Interviewer: The target is the ribonuclease VapC from Devosia: MSGFLIDTNVVSETRKRNASPAAMDYLSRLESEHTYISVLTLGELRRGVVAKQATDKIMAAEFQSWLDDIEREYVGRTLTITAEIAHRWGEITSDRTRPVVDSLIAATAIVHGLTVVTRNVRDYQTLGIPVINPWN

The starting binder is a nanobody, numbered sequentially along its chain: EVQLVESGGGLVQAGESLRLSCAASGSTSGIKSMGWYRQPPGKQREGVAAIFRNGYELYAESVKGRFAISKANAKNTVYLQMNSLRPEDTAVYYCKVLKFLRFYWGQGTQVTVSS

Co-folded model of the target and the binder:
């Protein structure tokens, strides 16, 4: 057990001008060695960088620099999609079509016994896993 | 925590110049970049210029040749020299600092360019 899987929307909050004080405070109180991200979060963040390159090269360059820091901070705490996680994903999505990335993150949390920290509590409550919304 | 205070905004006529400054204070070690973003009326915030720790400068195409970013040798103040201002440069200008995992933003300073 224990630790926290930090969802993409929570990680992204750290770069916002109007970042939620509650969310930032919650993150600051977590012990860093007990926080994890999914490799899929790196992909989602990189997708955001690429999408921005055509419209705002300043923002894209700074997002990429920030993403590089996230990767370095989470070396050893970035969880990959293993065969065990893929099997669990198949089990929890067998009843109907679900968003693939969210359900893989949920399966990752189940296999590792982690609590998901996210703004989108509804995406995870239907999958029966512990979830915290740091916005309150 | 990093605190940012912008100054130098105001009302000017097209073709004139302004110089914005932004002083960073607090826990300022480890700053990777400092820069300026702007939010024109009714539009989304957009990047204007950034200067990285290694001295690399990056500019939006709309301001290249007119704006120049620089920082003081003290390393905690960034400047934006805005020359040949146009009405479309009217915006709230925000100072920004990227430090380890987090962006820090100033409160913003209004720049208004009348025709």
């Amino acid at each position: 057990m224990s630790g926290f899987l930090i969802d993409t929307n929570v990680v992204s909050e750290t770069r916002k001008r109007n970042a939620s004080p509650a969310a930032m405070d919650y993150l600051s109180r977590l012990e860093s060695e007990h926080t994890y991200i999914s490799v899929l979060t790196l992909g989602e963040l990189r997708r955001g960088v690429v999408a921005k390159q055509a419209t705002d090269k300043i923002m894209a360059a700074e997002f990429q620099s920030w993403l590089d820091d996230i990767e370095r901070e989470y070396v050893g705490r970035t969880l990959t999609i293993t065969a065990e996680i893929a099997h669990r994903w198949g089990e929890i999505t067998s009843d109907r079509t679900r968003p693939v990335v969210d359900s893989l993150i949920a399966a990752t949390a189940i296999v590792h016994g982690l609590t998901v920290v996210t703004r989108n509590v509804r995406d995870y409550q239907t999958l029966g896993i512990p979830v915290i919304n740091p916005w309150n | 925590e990093v605190q940012l205070v912008e100054s130098g905004g105001g009302l000017v006529q097209a073709g004139e110049s302004l110089r914005l400054s932004c002083a960073a204070s607090g826990s300022t070690s480890g700053i990777k970049s400092m820069g300026w973003y702007r939010q024109p009326p009714g539009k989304q915030r957009e990047g204007v210029a950034a200067i990285f720790r290694n001295g690399y400068e990056l500019y939006a195409e709309s301001v290249k040749g007119r704006f120049a970013i620089s920082k003081a040798n003290a390393k905690n103040t960034v400047y934006l020299q805005m020359n040949s201002l146009r009405p479309e440069d009217t915006a709230v200008y925000y100072c920004k600092v990227l430090k380890f995992l987090r962006f820090y933003w100033g409160q913003g300073t209004q720049v208004t360019v009348s025709s």

Where do they meet?

Designer: On a mostly helical surface, chiefly target residues 56 to 73, with Thr14, Arg15, Arg17 and Met24 alongside. It mixes nonpolar side chains such as Ile58, Trp66 and Ile70 with the acidic Glu62, Asp69 and Glu73. The nanobody uses all three CDR loops and part of its framework. Every structure and binding outcome here is predicted, not measured.

Interviewer: If we change the binder's serine 33 to isoleucine in CDR1 and leucine 98 to asparagine in CDR3, do we lose predicted affinity?

Designer: No, we gain it, and this variant becomes the current lead. Ile33 packs against the target's Glu62, where serine made a hydrogen bond. Asn98 gives up packing on Ser65 and Trp66 to hydrogen-bond with the Glu62 backbone. The substitutions come together, so neither can take the credit.

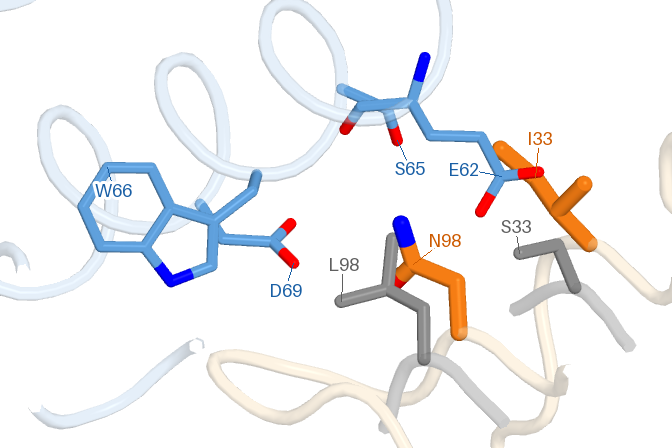
Serine 33 to isoleucine and leucine 98 to asparagine near Glu62, Ser65 and Trp66, with old side chains gray, new ones orange and target residues blue. The close-ups each come from a single predicted structure, whose polar contacts are dashed; the text goes by what most predictions agree on, which may be fewer bonds.

Interviewer: How would you classify the predicted effect on binding of phenylalanine 103 to isoleucine, in CDR3?

Designer: Greatly decreased. The phenylalanine rests against the target's Arg15, Glu62, Phe63 and Trp66, and with isoleucine no reliable pose emerges. Both are hydrophobic, so the site probably needs the ring's size and flat shape.

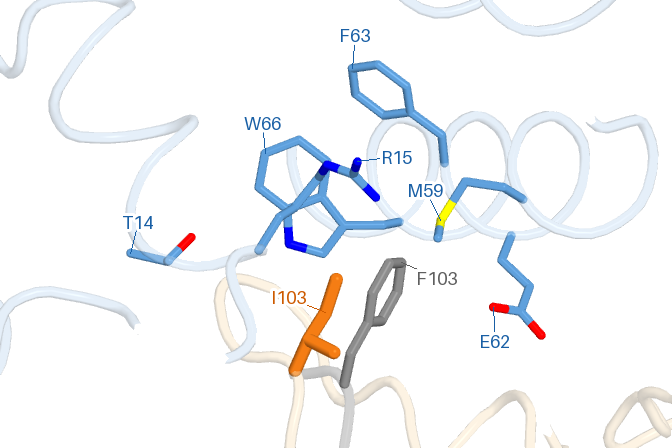
Phenylalanine 103 to isoleucine beside the target's Arg15, Glu62, Phe63 and Trp66.

Interviewer: Would it bind better or worse after phenylalanine 100 to aspartate and leucine 101 to serine, both in CDR3?

Designer: Much worse, the prediction says, with no dependable placement. In the current lead both pack on the target's Asp69 and Glu73, and Leu101 also meets Ile70. Shrinking them and adding negative charge beside two acids could each hurt.

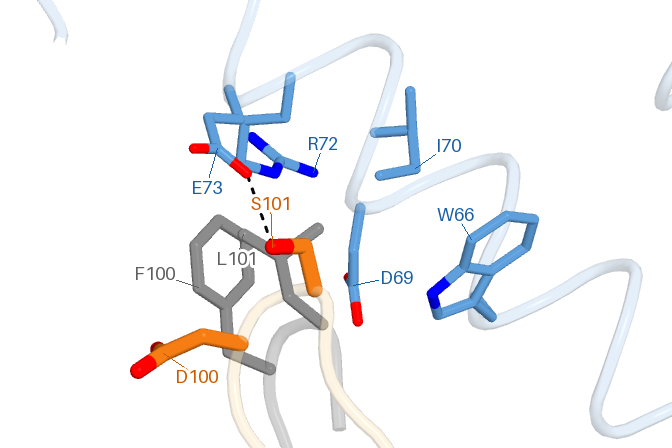
Phenylalanine 100 to aspartate and leucine 101 to serine near the target's Asp69, Ile70 and Glu73.

Interviewer: Do lysine 32 to asparagine in CDR1, asparagine 98 to leucine and leucine 101 to isoleucine compromise predicted binding?

Designer: Yes, severely, and the pose becomes uncertain. The binder's Lys32 hydrogen-bonds to Ser65 and forms a salt bridge with Asp69, a charge pairing asparagine cannot supply. The other two changes cloud the blame.

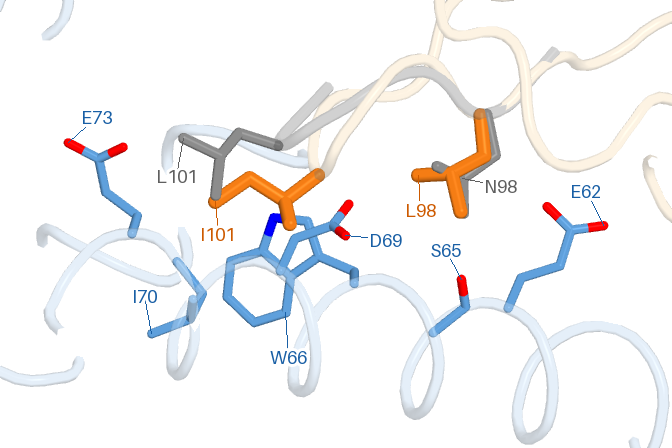
Leucine 101 to isoleucine and asparagine 98 to leucine, laid onto the earlier pose near the target's Glu62, Trp66 and Ile70.

Interviewer: Tell me whether isoleucine 33 to tyrosine, asparagine 98 to aspartate and phenylalanine 100 to tyrosine leave binding better or worse.

Designer: Far worse, as modelled, with no convincing complex. Positions 33 and 98 both touch the target's Glu62, which a tyrosine might crowd and an aspartate might repel. The added hydroxyl at 100 can't be judged separately.

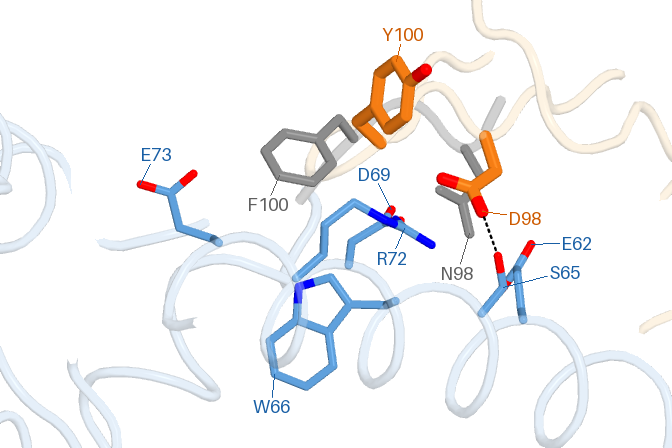
Phenylalanine 100 to tyrosine and asparagine 98 to aspartate near the target's Glu62, Asp69 and Glu73.

Interviewer: Does leucine 101 to isoleucine alone bring stronger binding?

Designer: No, predicted binding weakens, and the pose is unresolved. Leu101 packs on the target's Asp69, Ile70 and Glu73 while its backbone hydrogen-bonds to Trp66 and Asp69. Isoleucine branches closer to the backbone, which may disturb that fit.

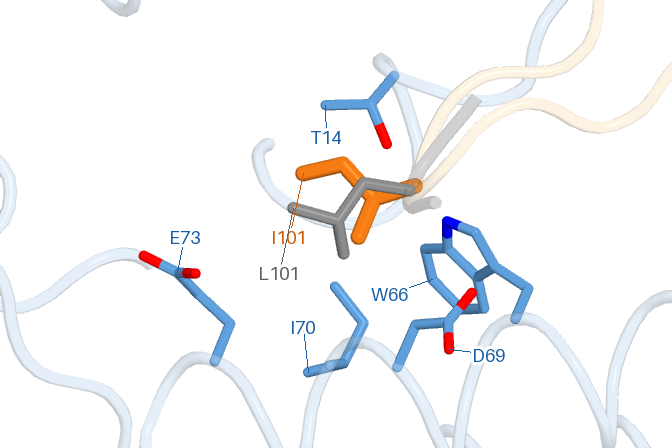
Leucine 101 to isoleucine beside the target's Trp66, Asp69, Ile70 and Glu73.

Interviewer: With leucine 58 to glutamate in CDR2 and phenylalanine 100 to glycine, do we lose affinity?

Designer: Yes, computed affinity falls. Glu58 keeps the packing on the target's Ile58 and adds a salt bridge with Lys57. But Gly100 only grazes Asp69, and the binder's Leu101 loses its backbone bond there. The lost ring plausibly outweighs the new charge pair.

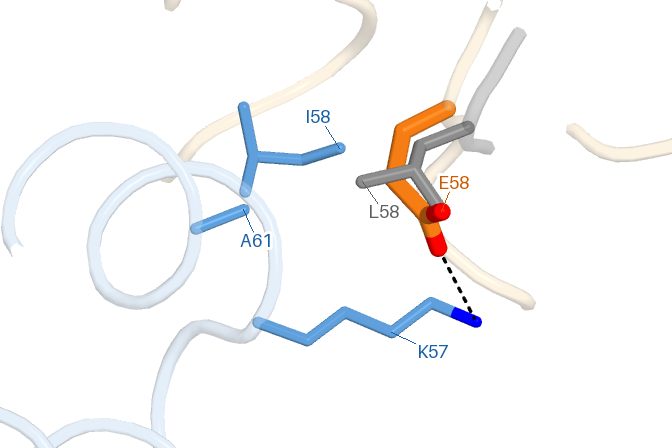
Leucine 58 to glutamate near the target's Lys57, Ile58 and Ala61.

Interviewer: Is binding increased, decreased or unchanged by asparagine 98 to proline, leucine 101 to phenylalanine and phenylalanine 103 to leucine?

Designer: Sharply decreased in the prediction, which finds no trustworthy pose. Proline constrains CDR3, position 101 gains bulk near the target's Ile70, and 103 loses its ring against Trp66. Any of these could be responsible.

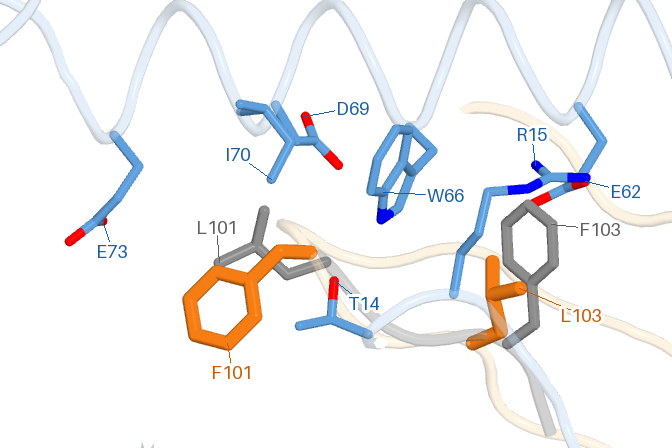
Leucine 101 to phenylalanine and phenylalanine 103 to leucine near the target's Arg15, Trp66 and Ile70.

Interviewer: Would it bind better or worse after leucine 101 to lysine?

Designer: Better, by prediction, so this becomes the current lead. Lysine keeps the packing on the target's Asp69, Ile70 and Glu73 and the backbone bond to Asp69, though not the one to Trp66. Its slender chain apparently stands in for leucine while bringing positive charge to an acidic patch, although this model shows no salt bridge from it.

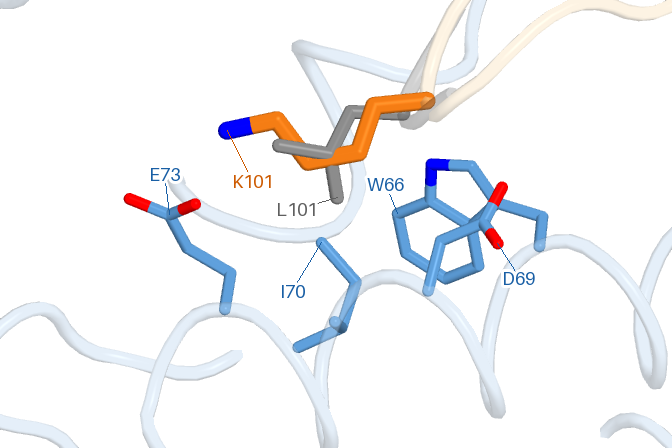
Leucine 101 to lysine beside the target's Trp66, Asp69, Ile70 and Glu73.

Interviewer: Do isoleucine 33 to leucine, lysine 101 to arginine and phenylalanine 103 to leucine compromise binding?

Designer: Yes, heavily, and the prediction settles on no clear pose. Each looks conservative, but position 103 again loses the ring that lies on the target's Arg15 and Trp66. That is my suspect, so arginine at 101 and leucine at 33 remain open questions.

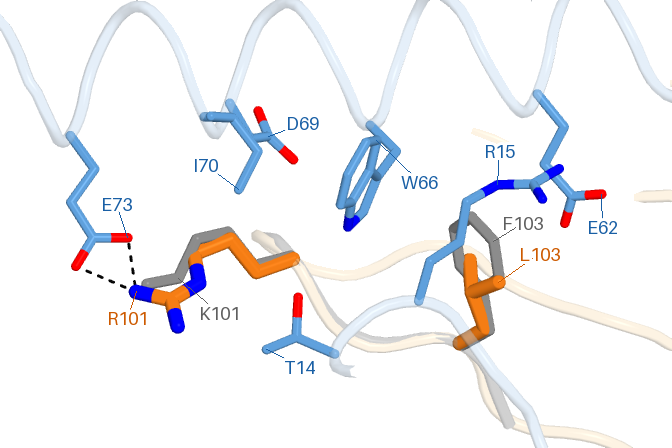
Lysine 101 to arginine and phenylalanine 103 to leucine near the target's Arg15, Trp66 and Glu73.

Interviewer: Do lysine 32 to arginine and, in CDR2, phenylalanine 52 to methionine leave binding better or worse?

Designer: Much worse, computationally. Arg32 keeps the salt bridge with the target's Asp69, but loses the hydrogen bonds to Ser65 and sits near the like-charged Arg72. Met52 only brushes Ala61, as phenylalanine did. The contacts point toward position 32 without isolating it.

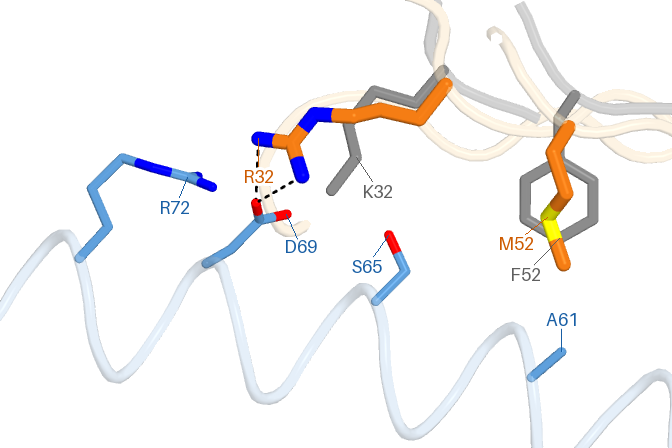
Lysine 32 to arginine and phenylalanine 52 to methionine near the target's Ala61, Ser65, Asp69 and Arg72.

Interviewer: Do lysine 32 to asparagine, asparagine 98 to leucine and phenylalanine 100 to alanine strengthen binding?

Designer: No, it is expected to weaken. Leu98 trades contact with the target's Glu62 for packing on Ser65 and Trp66. However, Asn32 offers Asp69 only a hydrogen bond in place of a salt bridge, and Ala100 hardly reaches it. The grip around Asp69 seems to loosen.

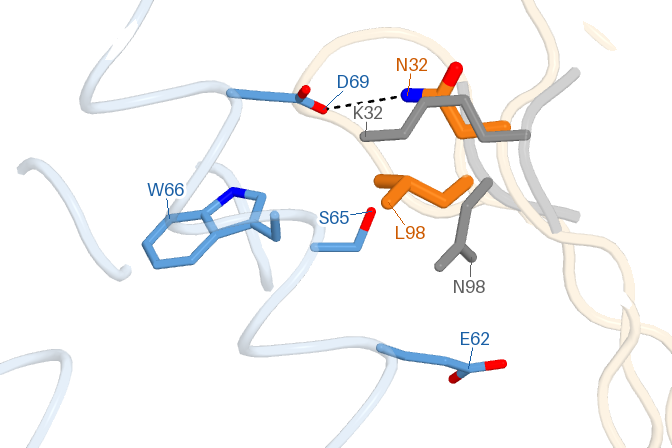
Asparagine 98 to leucine and lysine 32 to asparagine near the target's Ser65, Trp66 and Asp69.

Interviewer: If we change leucine 58 to glutamine and lysine 101 to aspartate, do we lose affinity?

Designer: Yes, predicted affinity drops steeply, with no credible pose. Aspartate would bring negative charge to the target's Asp69 and Glu73, a likely source of repulsion. Glutamine also makes the partner of the target's Ile58 more polar.

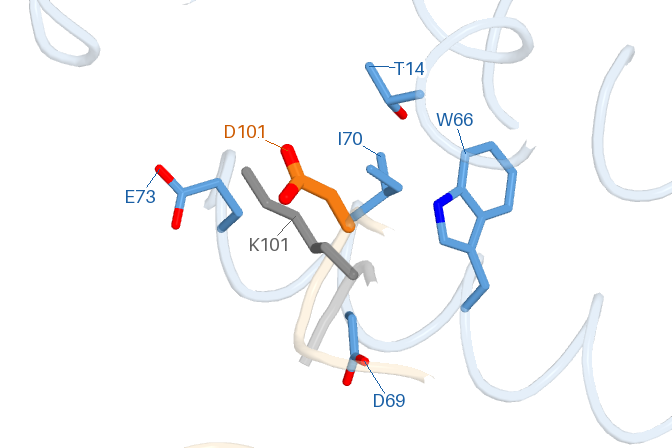
Lysine 101 to aspartate near the target's Asp69, Ile70 and Glu73.

Interviewer: Classify the effect of leucine 58 to methionine and tyrosine 59 to glutamine in CDR2, with lysine 99 to arginine in CDR3.

Designer: Essentially unchanged in the prediction, so the current lead stays. Met58 extends its packing from the target's Ile58 to Lys57 and Ala61. But Lys57 loses its hydrogen bond to the backbone at binder position 59 and its salt bridge with the binder's Glu61. Position 99 scarcely meets Asp69 either way. Gains and losses may cancel.

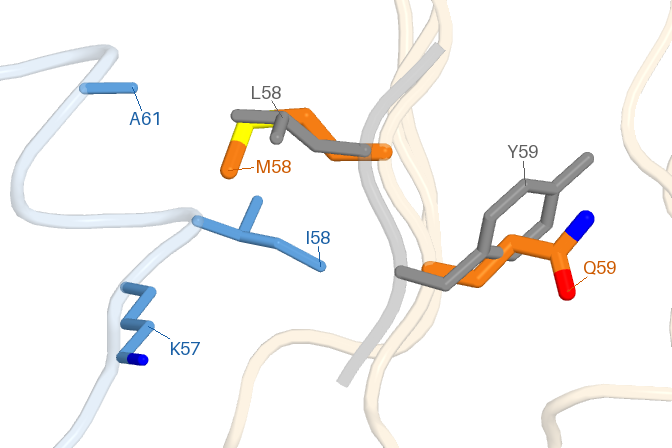
Leucine 58 to methionine and tyrosine 59 to glutamine near the target's Lys57, Ile58 and Ala61.

Interviewer: Would it bind better or worse after leucine 58 to asparagine and tyrosine 59 to phenylalanine?

Designer: Worse, according to the prediction. Both keep their contacts, with the target's Ile58 and Lys57 respectively, so the cause is unclear. Asparagine may be a poorer partner for a nonpolar side chain, and the binder's Tyr37 also loses its packing on Ile58.

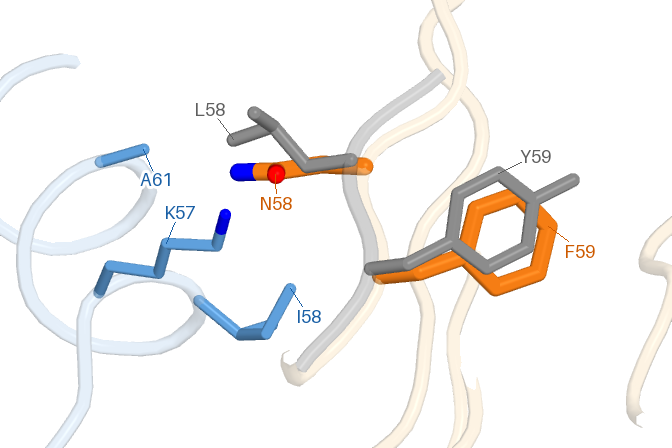
Leucine 58 to asparagine and tyrosine 59 to phenylalanine near the target's Lys57 and Ile58.

Interviewer: Does alanine 50 to tyrosine, in CDR2, compromise binding?

Designer: Yes, drastically, in a prediction that cannot place the binder with confidence. The alanine only skims the target's Ile58, but light contact need not mean spare room. A large ring probably doesn't fit.

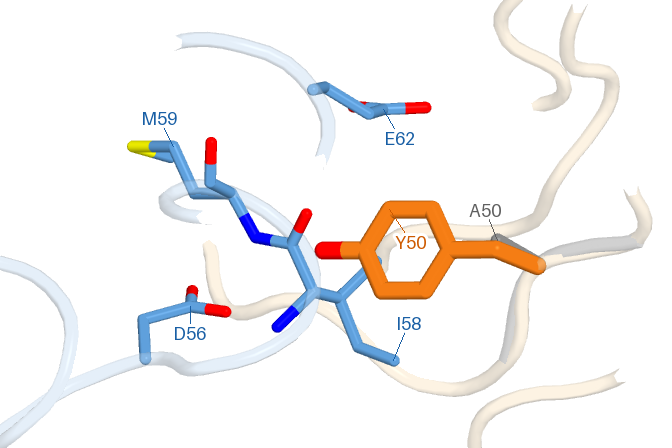
Alanine 50 to tyrosine, laid onto the earlier pose near the target's Asp56, Ile58, Met59 and Glu62.

Interviewer: Tell me whether phenylalanine 52 to tryptophan, asparagine 98 to leucine and, also in CDR3, arginine 102 to phenylalanine leave binding better or worse.

Designer: Better, as predicted, and all three carry forward. Trp52 packs on the target's Ala61, which phenylalanine hardly reached, and hydrogen-bonds to Ser65. Leu98 returns to Ser65 and Trp66. Phe102 lies against Thr14 and Met24, where arginine had no stable contact. The broader packing is a plausible reason, though individual shares are unknown.

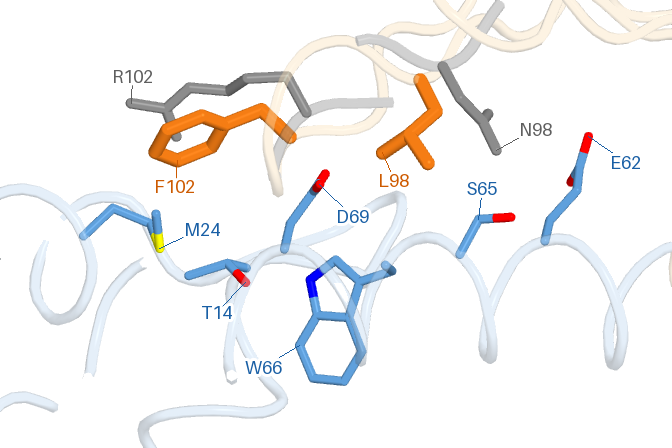
Asparagine 98 to leucine and arginine 102 to phenylalanine near the target's Thr14, Met24, Ser65 and Trp66.

Interviewer: Which design is best overall?

Designer: That last variant: EVQLVESGGGLVQAGESLRLSCAASGSTSGIKIMGWYRQPPGKQREGVAAIWRNGYELYAESVKGRFAISKANAKNTVYLQMNSLRPEDTAVYYCKVLKFKFFYWGQGTQVTVSS

It differs from the start by Ile33, Trp52, Lys101 and Phe102. It is predicted to bind far better, with moderate confidence in the interface.

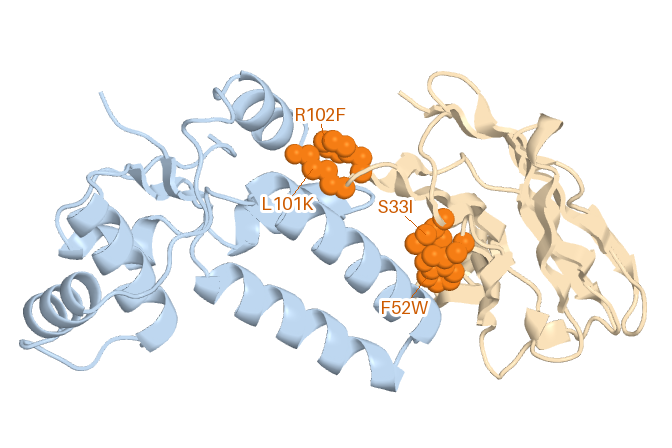
The final complex, with the target pale blue, the binder pale orange and side chains that differ from the start as orange spheres.

Interviewer: So what does this target want from a binder?

Designer: The predictions favor phenylalanine at binder position 103, against the target's Arg15, Phe63 and Trp66, and lysine at 101, which in the final model forms a salt bridge with Glu73. With less certainty, since they only change in combination, they favor Lys32 and Phe100 at the target's Asp69, aromatic rings at 52 and 102, isoleucine at 33, and leucine or methionine at 58. Position 98 accepts leucine or asparagine. Beneath these, the binder's Tyr37 and Lys96 hold the target's Glu62.

They argue against bulk at 50, isoleucine at 101 and losing the ring at 103. Variants that shrink position 100, replace Lys32 or put aspartate in CDR3 near the target's acids also fare poorly.